Interviewer: The target is a DsrE/DsrF-like family protein from Acetobacter, or possibly one domain of it: MSISTGSRTPPASFPAHPAQPPVGASGLSVAIPQGDADGCELAIMIVEARYERLHAAFMLAVTACALGQRVVLFGMGAGVAAFCKNWDGLEQPERDAARQEAGVAGLEDLRTALLDFEEPTLMVCDSGLKAVRLTEEALVAGVSCVGLPTFLDHAQTARLAVF

The starting design is an 89-residue minibinder: DDEEYEFRKIFRKVEEKLREVFDRLIEKLLERIRDNGGDIDDEEIEERIEEVRQRMEKKIDVIMQIFGGVFDDDELDEFRRFFRRFLFL

How does it sit?

Designer: Two binder helices lie against the target. On the first, Lys13, Val14, Lys17 and Val21 cover target Ala66, Leu67 and Phe117. On the second, Lys59, Val62 and Ile66 rest on a mostly nonpolar patch including target Met59, Leu110 and Ala113. Lysines and arginines pair with target Asp116, Glu118 and Glu119. All structures and binding effects here are computed, not measured.

Interviewer: Each mutant is compared with the baseline, the best design so far. What about the binder changes Ile10Tyr, Arg19Asn, Val62His and Ile63Val?

Designer: Val62 packs against target Asp109, Leu110 and Ala113. Ile10 grazes target Leu67, Ile63 grazes target Val62, Ala66 and Phe117, and Arg19 has no lasting contact. The combination is predicted to be severely damaging, leaving no reliable pose. Histidine may be too bulky at 62, though no change is isolated.

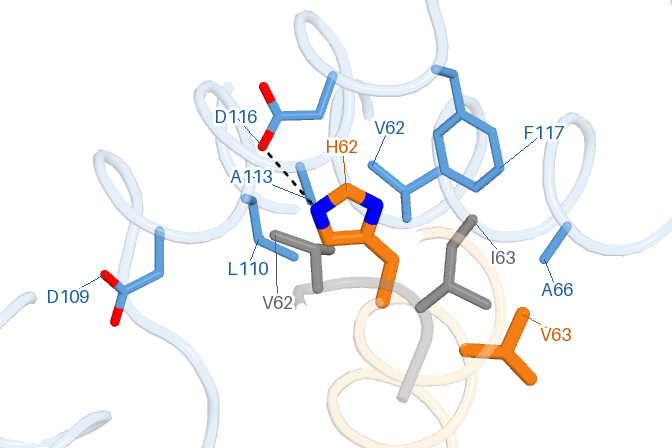
Val62His and Ile63Val near target Leu110, Ala113 and Phe117, with old side chains gray, new ones orange and target residues blue. The close-ups each come from a single predicted structure, whose polar contacts are dashed; the discussion ignores those that don't recur across predictions.

Interviewer: And Asp1Glu, Glu3Gln, Glu4Asp and Lys17Glu?

Designer: Only Lys17 engages the target, lying against Ala66 and Phe117 and forming a salt bridge with Glu119. This set is predicted to be damaging, and the binder's placement becomes uncertain. A negative charge at 17 probably repels target Glu119.

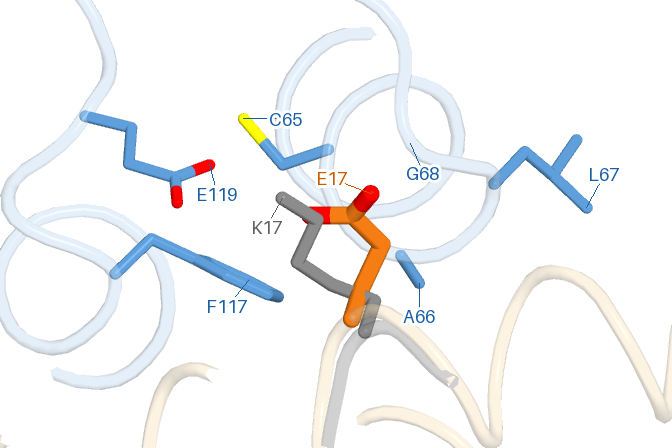
Lys17Glu laid onto the earlier pose, near target Ala66, Phe117 and Glu119.

Interviewer: What does Asp74Ile do?

Designer: Asp74, on the third helix, makes no consistent target contact. The change is predicted to be advantageous and enters the baseline. Isoleucine makes none either, although binder Arg55 gains a salt bridge with target Glu118. The contacts offer no direct explanation.

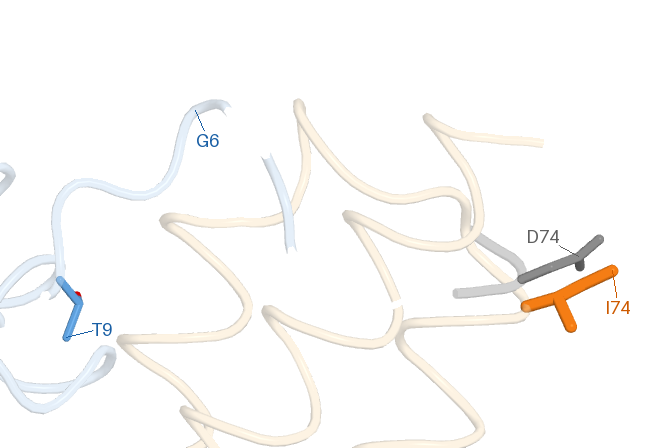
Asp74Ile with target Gly6 and Thr9.

Interviewer: How about Phe67Ala?

Designer: Phe67, on the second helix, only brushes target Thr63. Alanine is predicted to be highly damaging, with no dependable pose. That slight contact hardly accounts for it, so the ring may also support the binder's own packing.

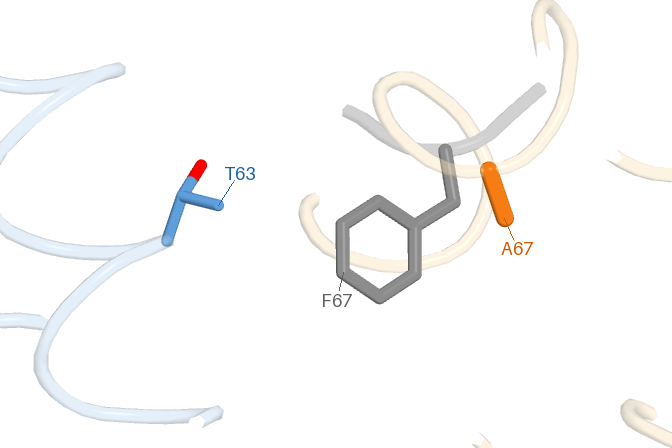
Phe67Ala beside target Thr63.

Interviewer: Take Lys28Arg, Lys58Asn and Lys59Leu together.

Designer: Lys28 pairs with target Glu118, and Lys58 has no stable partner. Lys59 lies against target Asp116 and Phe117 and hydrogen-bonds to the backbone of Ala113. The trio is predicted to be strongly advantageous and becomes the baseline. In a shifted pose, Arg28 keeps the salt bridge, Asn58 bonds to the backbone of target Asp109, and Leu59 packs on target Ala113 and Phe117. Binder Arg24 moves from target Glu119 to Glu118 and adds a backbone bond to Asp116. Leucine plausibly suits that nonpolar surface better than lysine, but the credit is shared.

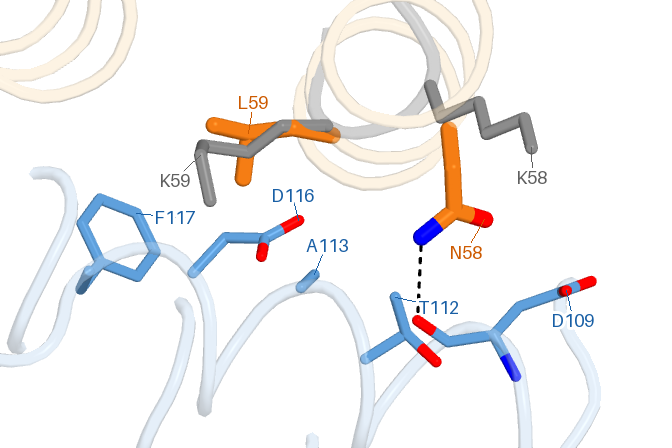
Lys59Leu and Lys58Asn near target Asp109, Ala113 and Phe117.

Interviewer: What happens with Lys17Tyr, Arg24Gln, Arg55Glu and Ile66Val?

Designer: Lys17, Arg24 and Arg55 form salt bridges with target Glu119, Glu118 and Asp116 respectively, while Ile66 covers target Met59, Val62 and Thr63. The mutant is predicted to be very damaging, and no convincing pose emerges. Removing three positive charges and adding a negative one probably suits this acidic edge poorly.

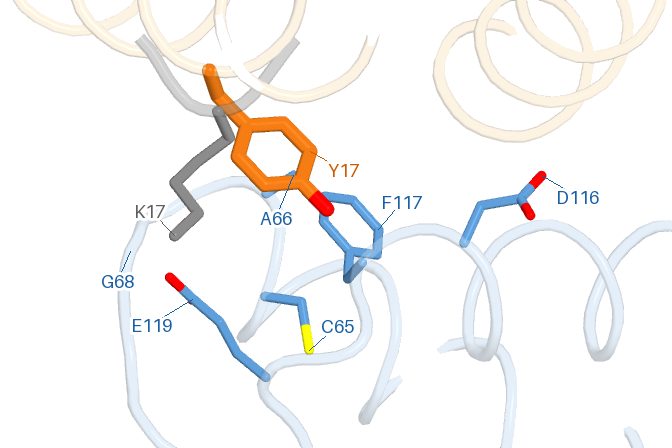
Lys17Tyr laid onto the earlier pose, near target Ala66, Phe117 and Glu119.

Interviewer: And the binder's Val62Leu alone?

Designer: Valine sits against target Asp109, Leu110 and Ala113. One extra carbon is predicted to be severely damaging. Leucine touches target Val62 and Leu110 instead, the pose moves, and binder Leu59 loses target Phe117. The site seems to need a compact side chain, which fits the histidine mutant too.

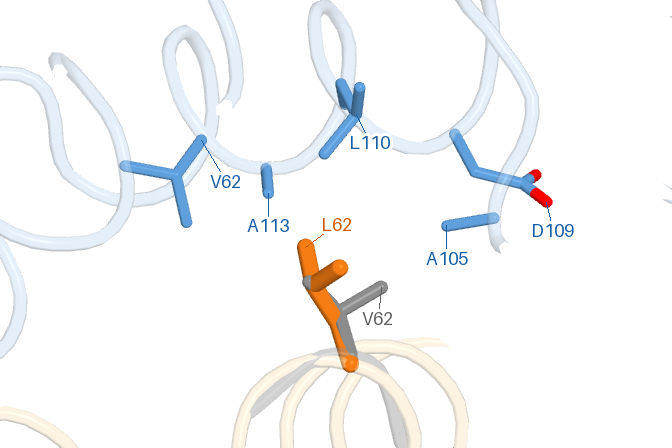
Val62Leu, with the old binder laid onto the new pose, near target Val62, Leu110 and Ala113.

Interviewer: What of Ile10Leu, Arg24Trp and Ile63Pro?

Designer: Ile10 rests on target Leu67 and Ile63 on target Ala66. Arg24 holds target Glu118 and the backbone of Asp116 and Phe117. Together the changes are predicted to be heavily damaging, without a trustworthy pose. Tryptophan cannot reproduce arginine's polar network, and proline tends to disrupt helices, so either could be responsible.

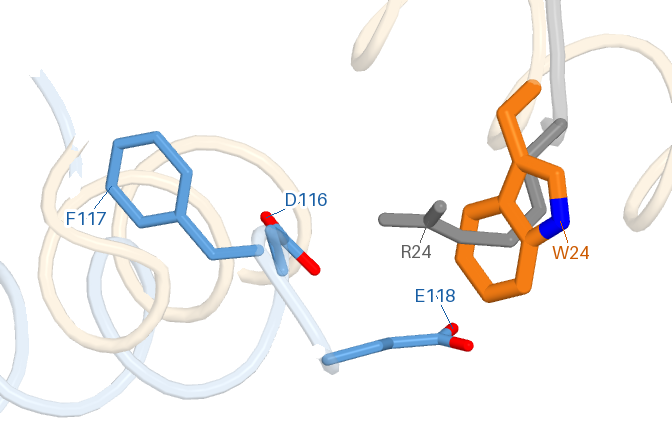
Arg24Trp laid onto the earlier pose, near target Asp116, Phe117 and Glu118.

Interviewer: How does Phe67Trp fare?

Designer: In this baseline, Phe67 packs against target Ala66 and Leu67. Tryptophan is predicted to be tolerated, with no real gain, so phenylalanine stays. The pose adjusts, the larger ring also reaches target Thr63, and binder Leu18 meets target Phe117. Alongside alanine, this suggests that aromatic bulk matters more than the particular ring.

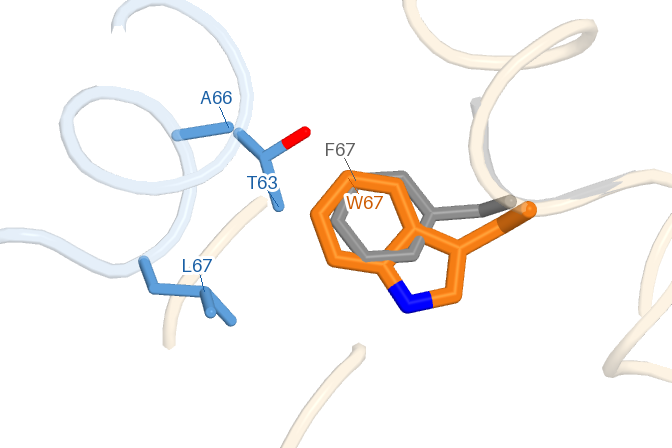
Phe67Trp against target Thr63, Ala66 and Leu67.

Interviewer: And Arg28Asn?

Designer: Arg28 forms a salt bridge with target Glu118. Replacing it is predicted to be tolerated, leaving the baseline unchanged. Asparagine hardly reaches the glutamate in the shifted pose. The bridge looks dispensable, perhaps because binder Arg24 also pairs with that residue.

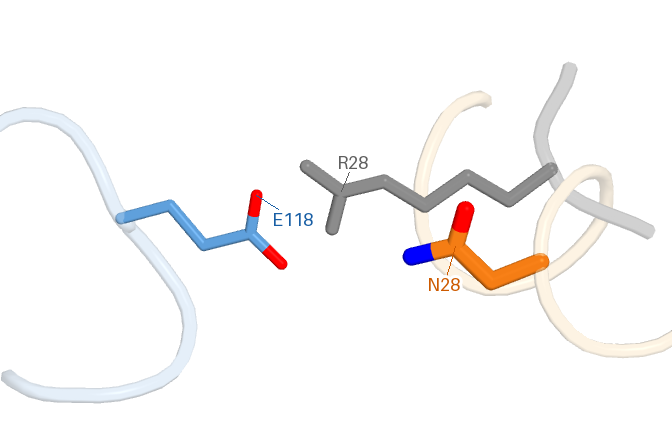
Arg28Asn near target Glu118.

Interviewer: What about Val21Gln?

Designer: Val21 nestles against target Asp116 and Phe117. Glutamine is predicted to be very damaging. It bonds to the backbone of target Asp116 but gives up the packing. The pose shifts, and binder Arg24 loses target Glu118 and its bond to Asp116, although binder Arg55 picks up Glu118. The new bond apparently cannot replace a snug nonpolar fit.

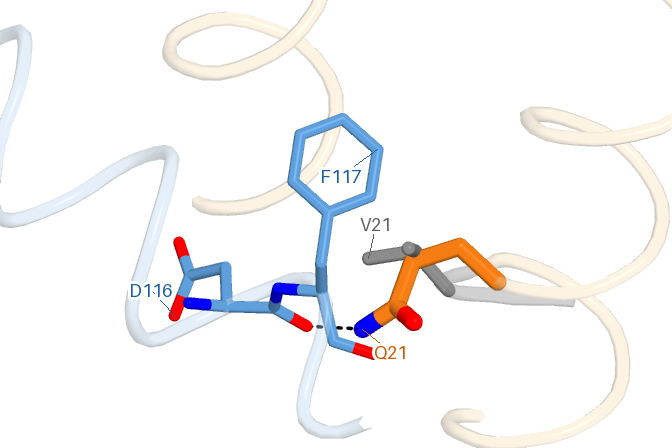
Val21Gln beside target Asp116 and Phe117.

Interviewer: Consider Glu20Gln, Asn58Gln and Leu59Phe.

Designer: Glu20 sits near the like-charged target Glu119, Asn58 bonds to the backbone of target Asp109, and Leu59 covers target Ala113 and Phe117. This mutant is predicted to be damaging. Gln20 removes the like charge, Gln58 still bonds to target Asp109, and Phe59 adds target Asp116. However, the pose moves and binder Val62 loses target Leu110. The longer side chains may displace the second helix.

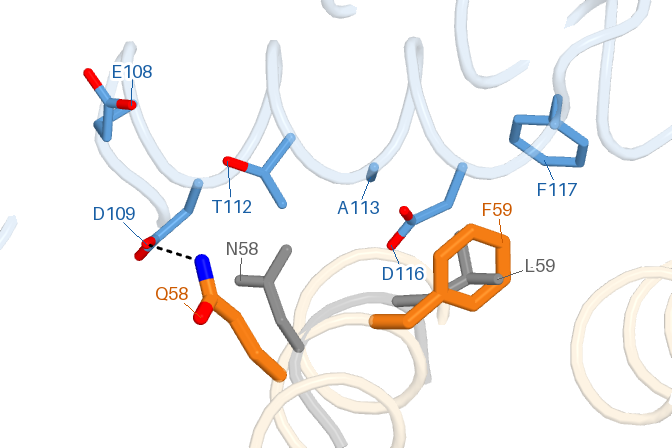
Leu59Phe and Asn58Gln near target Asp109, Ala113, Asp116 and Phe117.

Interviewer: And Arg24Ser, Asn58Gln and Gln65Phe?

Designer: Arg24 grips target Asp116 through Glu118, Asn58 holds target Asp109, and Gln65 touches target Val104 and bonds to the backbone of Ala105. The set is predicted to be severely damaging. Ser24 manages only a hydrogen bond to target Glu118, Gln58 merely skims target Thr112, and Phe65 packs on target Met59, Val104 and Ala105. As the pose shifts, binder Lys17 leaves target Ala66 and binder Val62 leaves target Leu110. Lost backbone bonds probably outweigh the added packing.

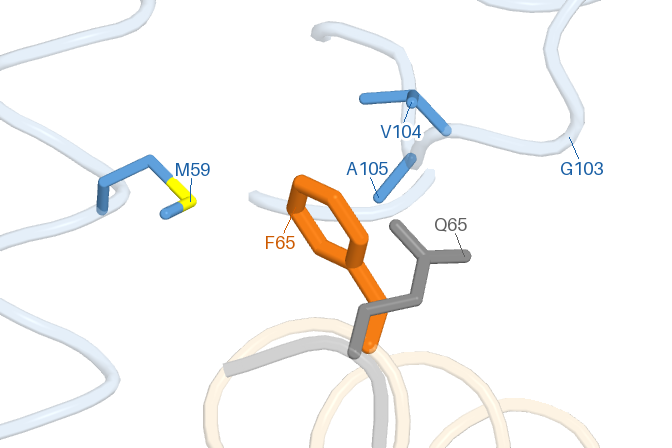
Gln65Phe near target Met59, Val104 and Ala105.

Interviewer: What do Lys13Ile, Arg24Lys and Ile63Trp do?

Designer: Lys13 lies on target Leu67, Ile63 on target Ala66, and Arg24 makes its salt bridge and backbone bonds. These changes are predicted to be highly damaging. Ile13 keeps its contact and Trp63 adds target Phe117, but the pose shifts and binder Val21 loses that ring. Lys24 retains the salt bridge without the backbone bonds. Charge alone may be insufficient at 24, or tryptophan may crowd the interface.

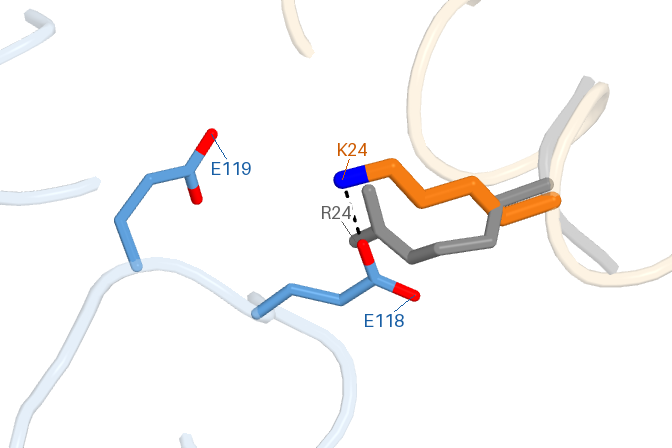
Arg24Lys, with the old binder laid onto the new pose, near target Glu118 and Glu119.

Interviewer: How about Lys17Gln, Asp39Gly, Arg48Met and Gln65Lys?

Designer: Lys17 touches target Ala66, Gly68 and Phe117 and pairs with Glu119. Gln65 holds target Val104 and Ala105, while Asp39 and Arg48 have no regular target contact. The combination is predicted to be advantageous and is carried forward. Gln17 keeps only target Ala66 and Gly68, Lys65 packs on target Ala105, and Gly39 and Met48 remain unengaged. In the shifted pose, binder Leu18 reaches target Phe117, binder Val62 trades target Leu110 for Ala105, and binder Asp61 nears the like-charged target Asp109. The contacts do not clearly explain the gain, but the salt bridge at 17 appears optional.

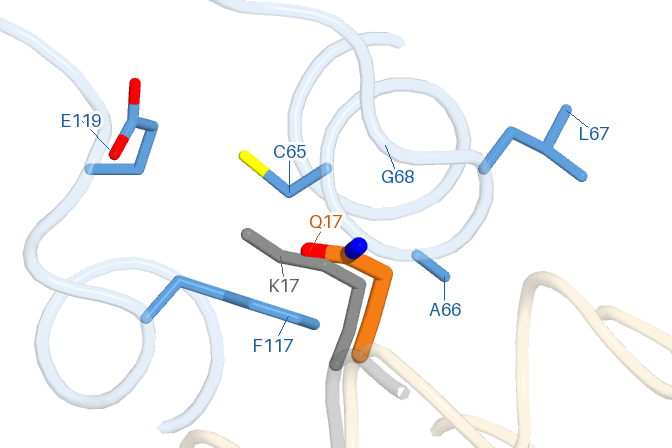
Lys17Gln near target Ala66, Gly68, Phe117 and Glu119.

Interviewer: And Arg84His?

Designer: Arg84, on the third helix, has no persistent target contact. Histidine is predicted to be tolerated, without improving on the baseline, and is not kept. The pose shifts, but histidine also stays clear of the target, which probably explains the indifference.

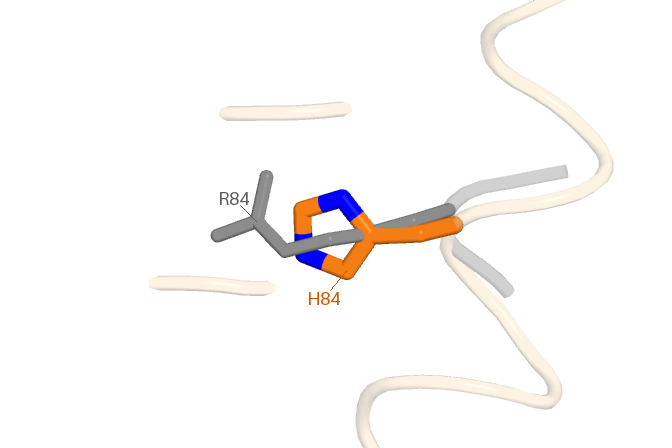
Arg84His, with no target residue close enough to draw.

Interviewer: Which design comes out best?

Designer: The one carrying Lys17Gln, Lys28Arg, Asp39Gly, Arg48Met, Lys58Asn, Lys59Leu, Gln65Lys and Asp74Ile. Its interface is confidently modelled and its predicted binding is far better than the start's: DDEEYEFRKIFRKVEEQLREVFDRLIERLLERIRDNGGGIDDEEIEEMIEEVRQRMENLIDVIMKIFGGVFDDIELDEFRRFFRRFLFL

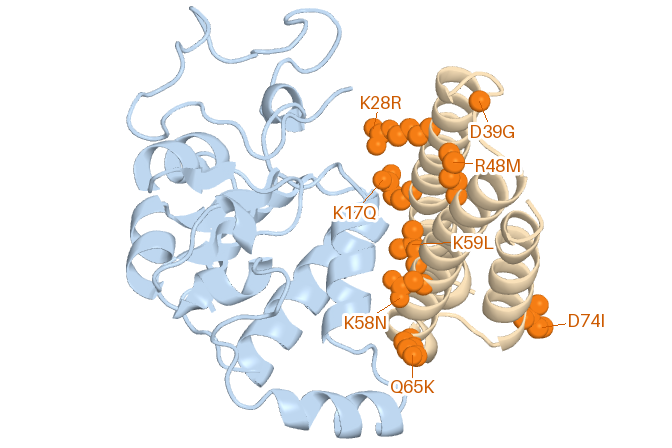
The final complex, with the target pale blue, the binder pale orange and side chains that differ from the start as orange spheres.

Interviewer: So what does this target want from a binder?

Designer: The predictions favor compact nonpolar side chains at binder positions 21 and 62, beside target Phe117 and Ala113, and an aromatic ring at 67, over target Ala66 and Leu67. Single changes support those choices. Combined changes suggest leucine at 59, asparagine at 58 for the backbone of target Asp109, and arginine at 24 to hold both target Glu118 and the neighboring backbone. Binder Ile66 and Arg55 remain on the nonpolar patch and target Asp116 respectively, though neither is tested alone. The salt bridges from 17 and 28 look expendable.

The predictions argue against enlarging 62, making 21 polar or shrinking 67 and, less certainly, against replacing Arg24 or Ile63 or putting acids at 17 and 55, opposite the target's acidic edge.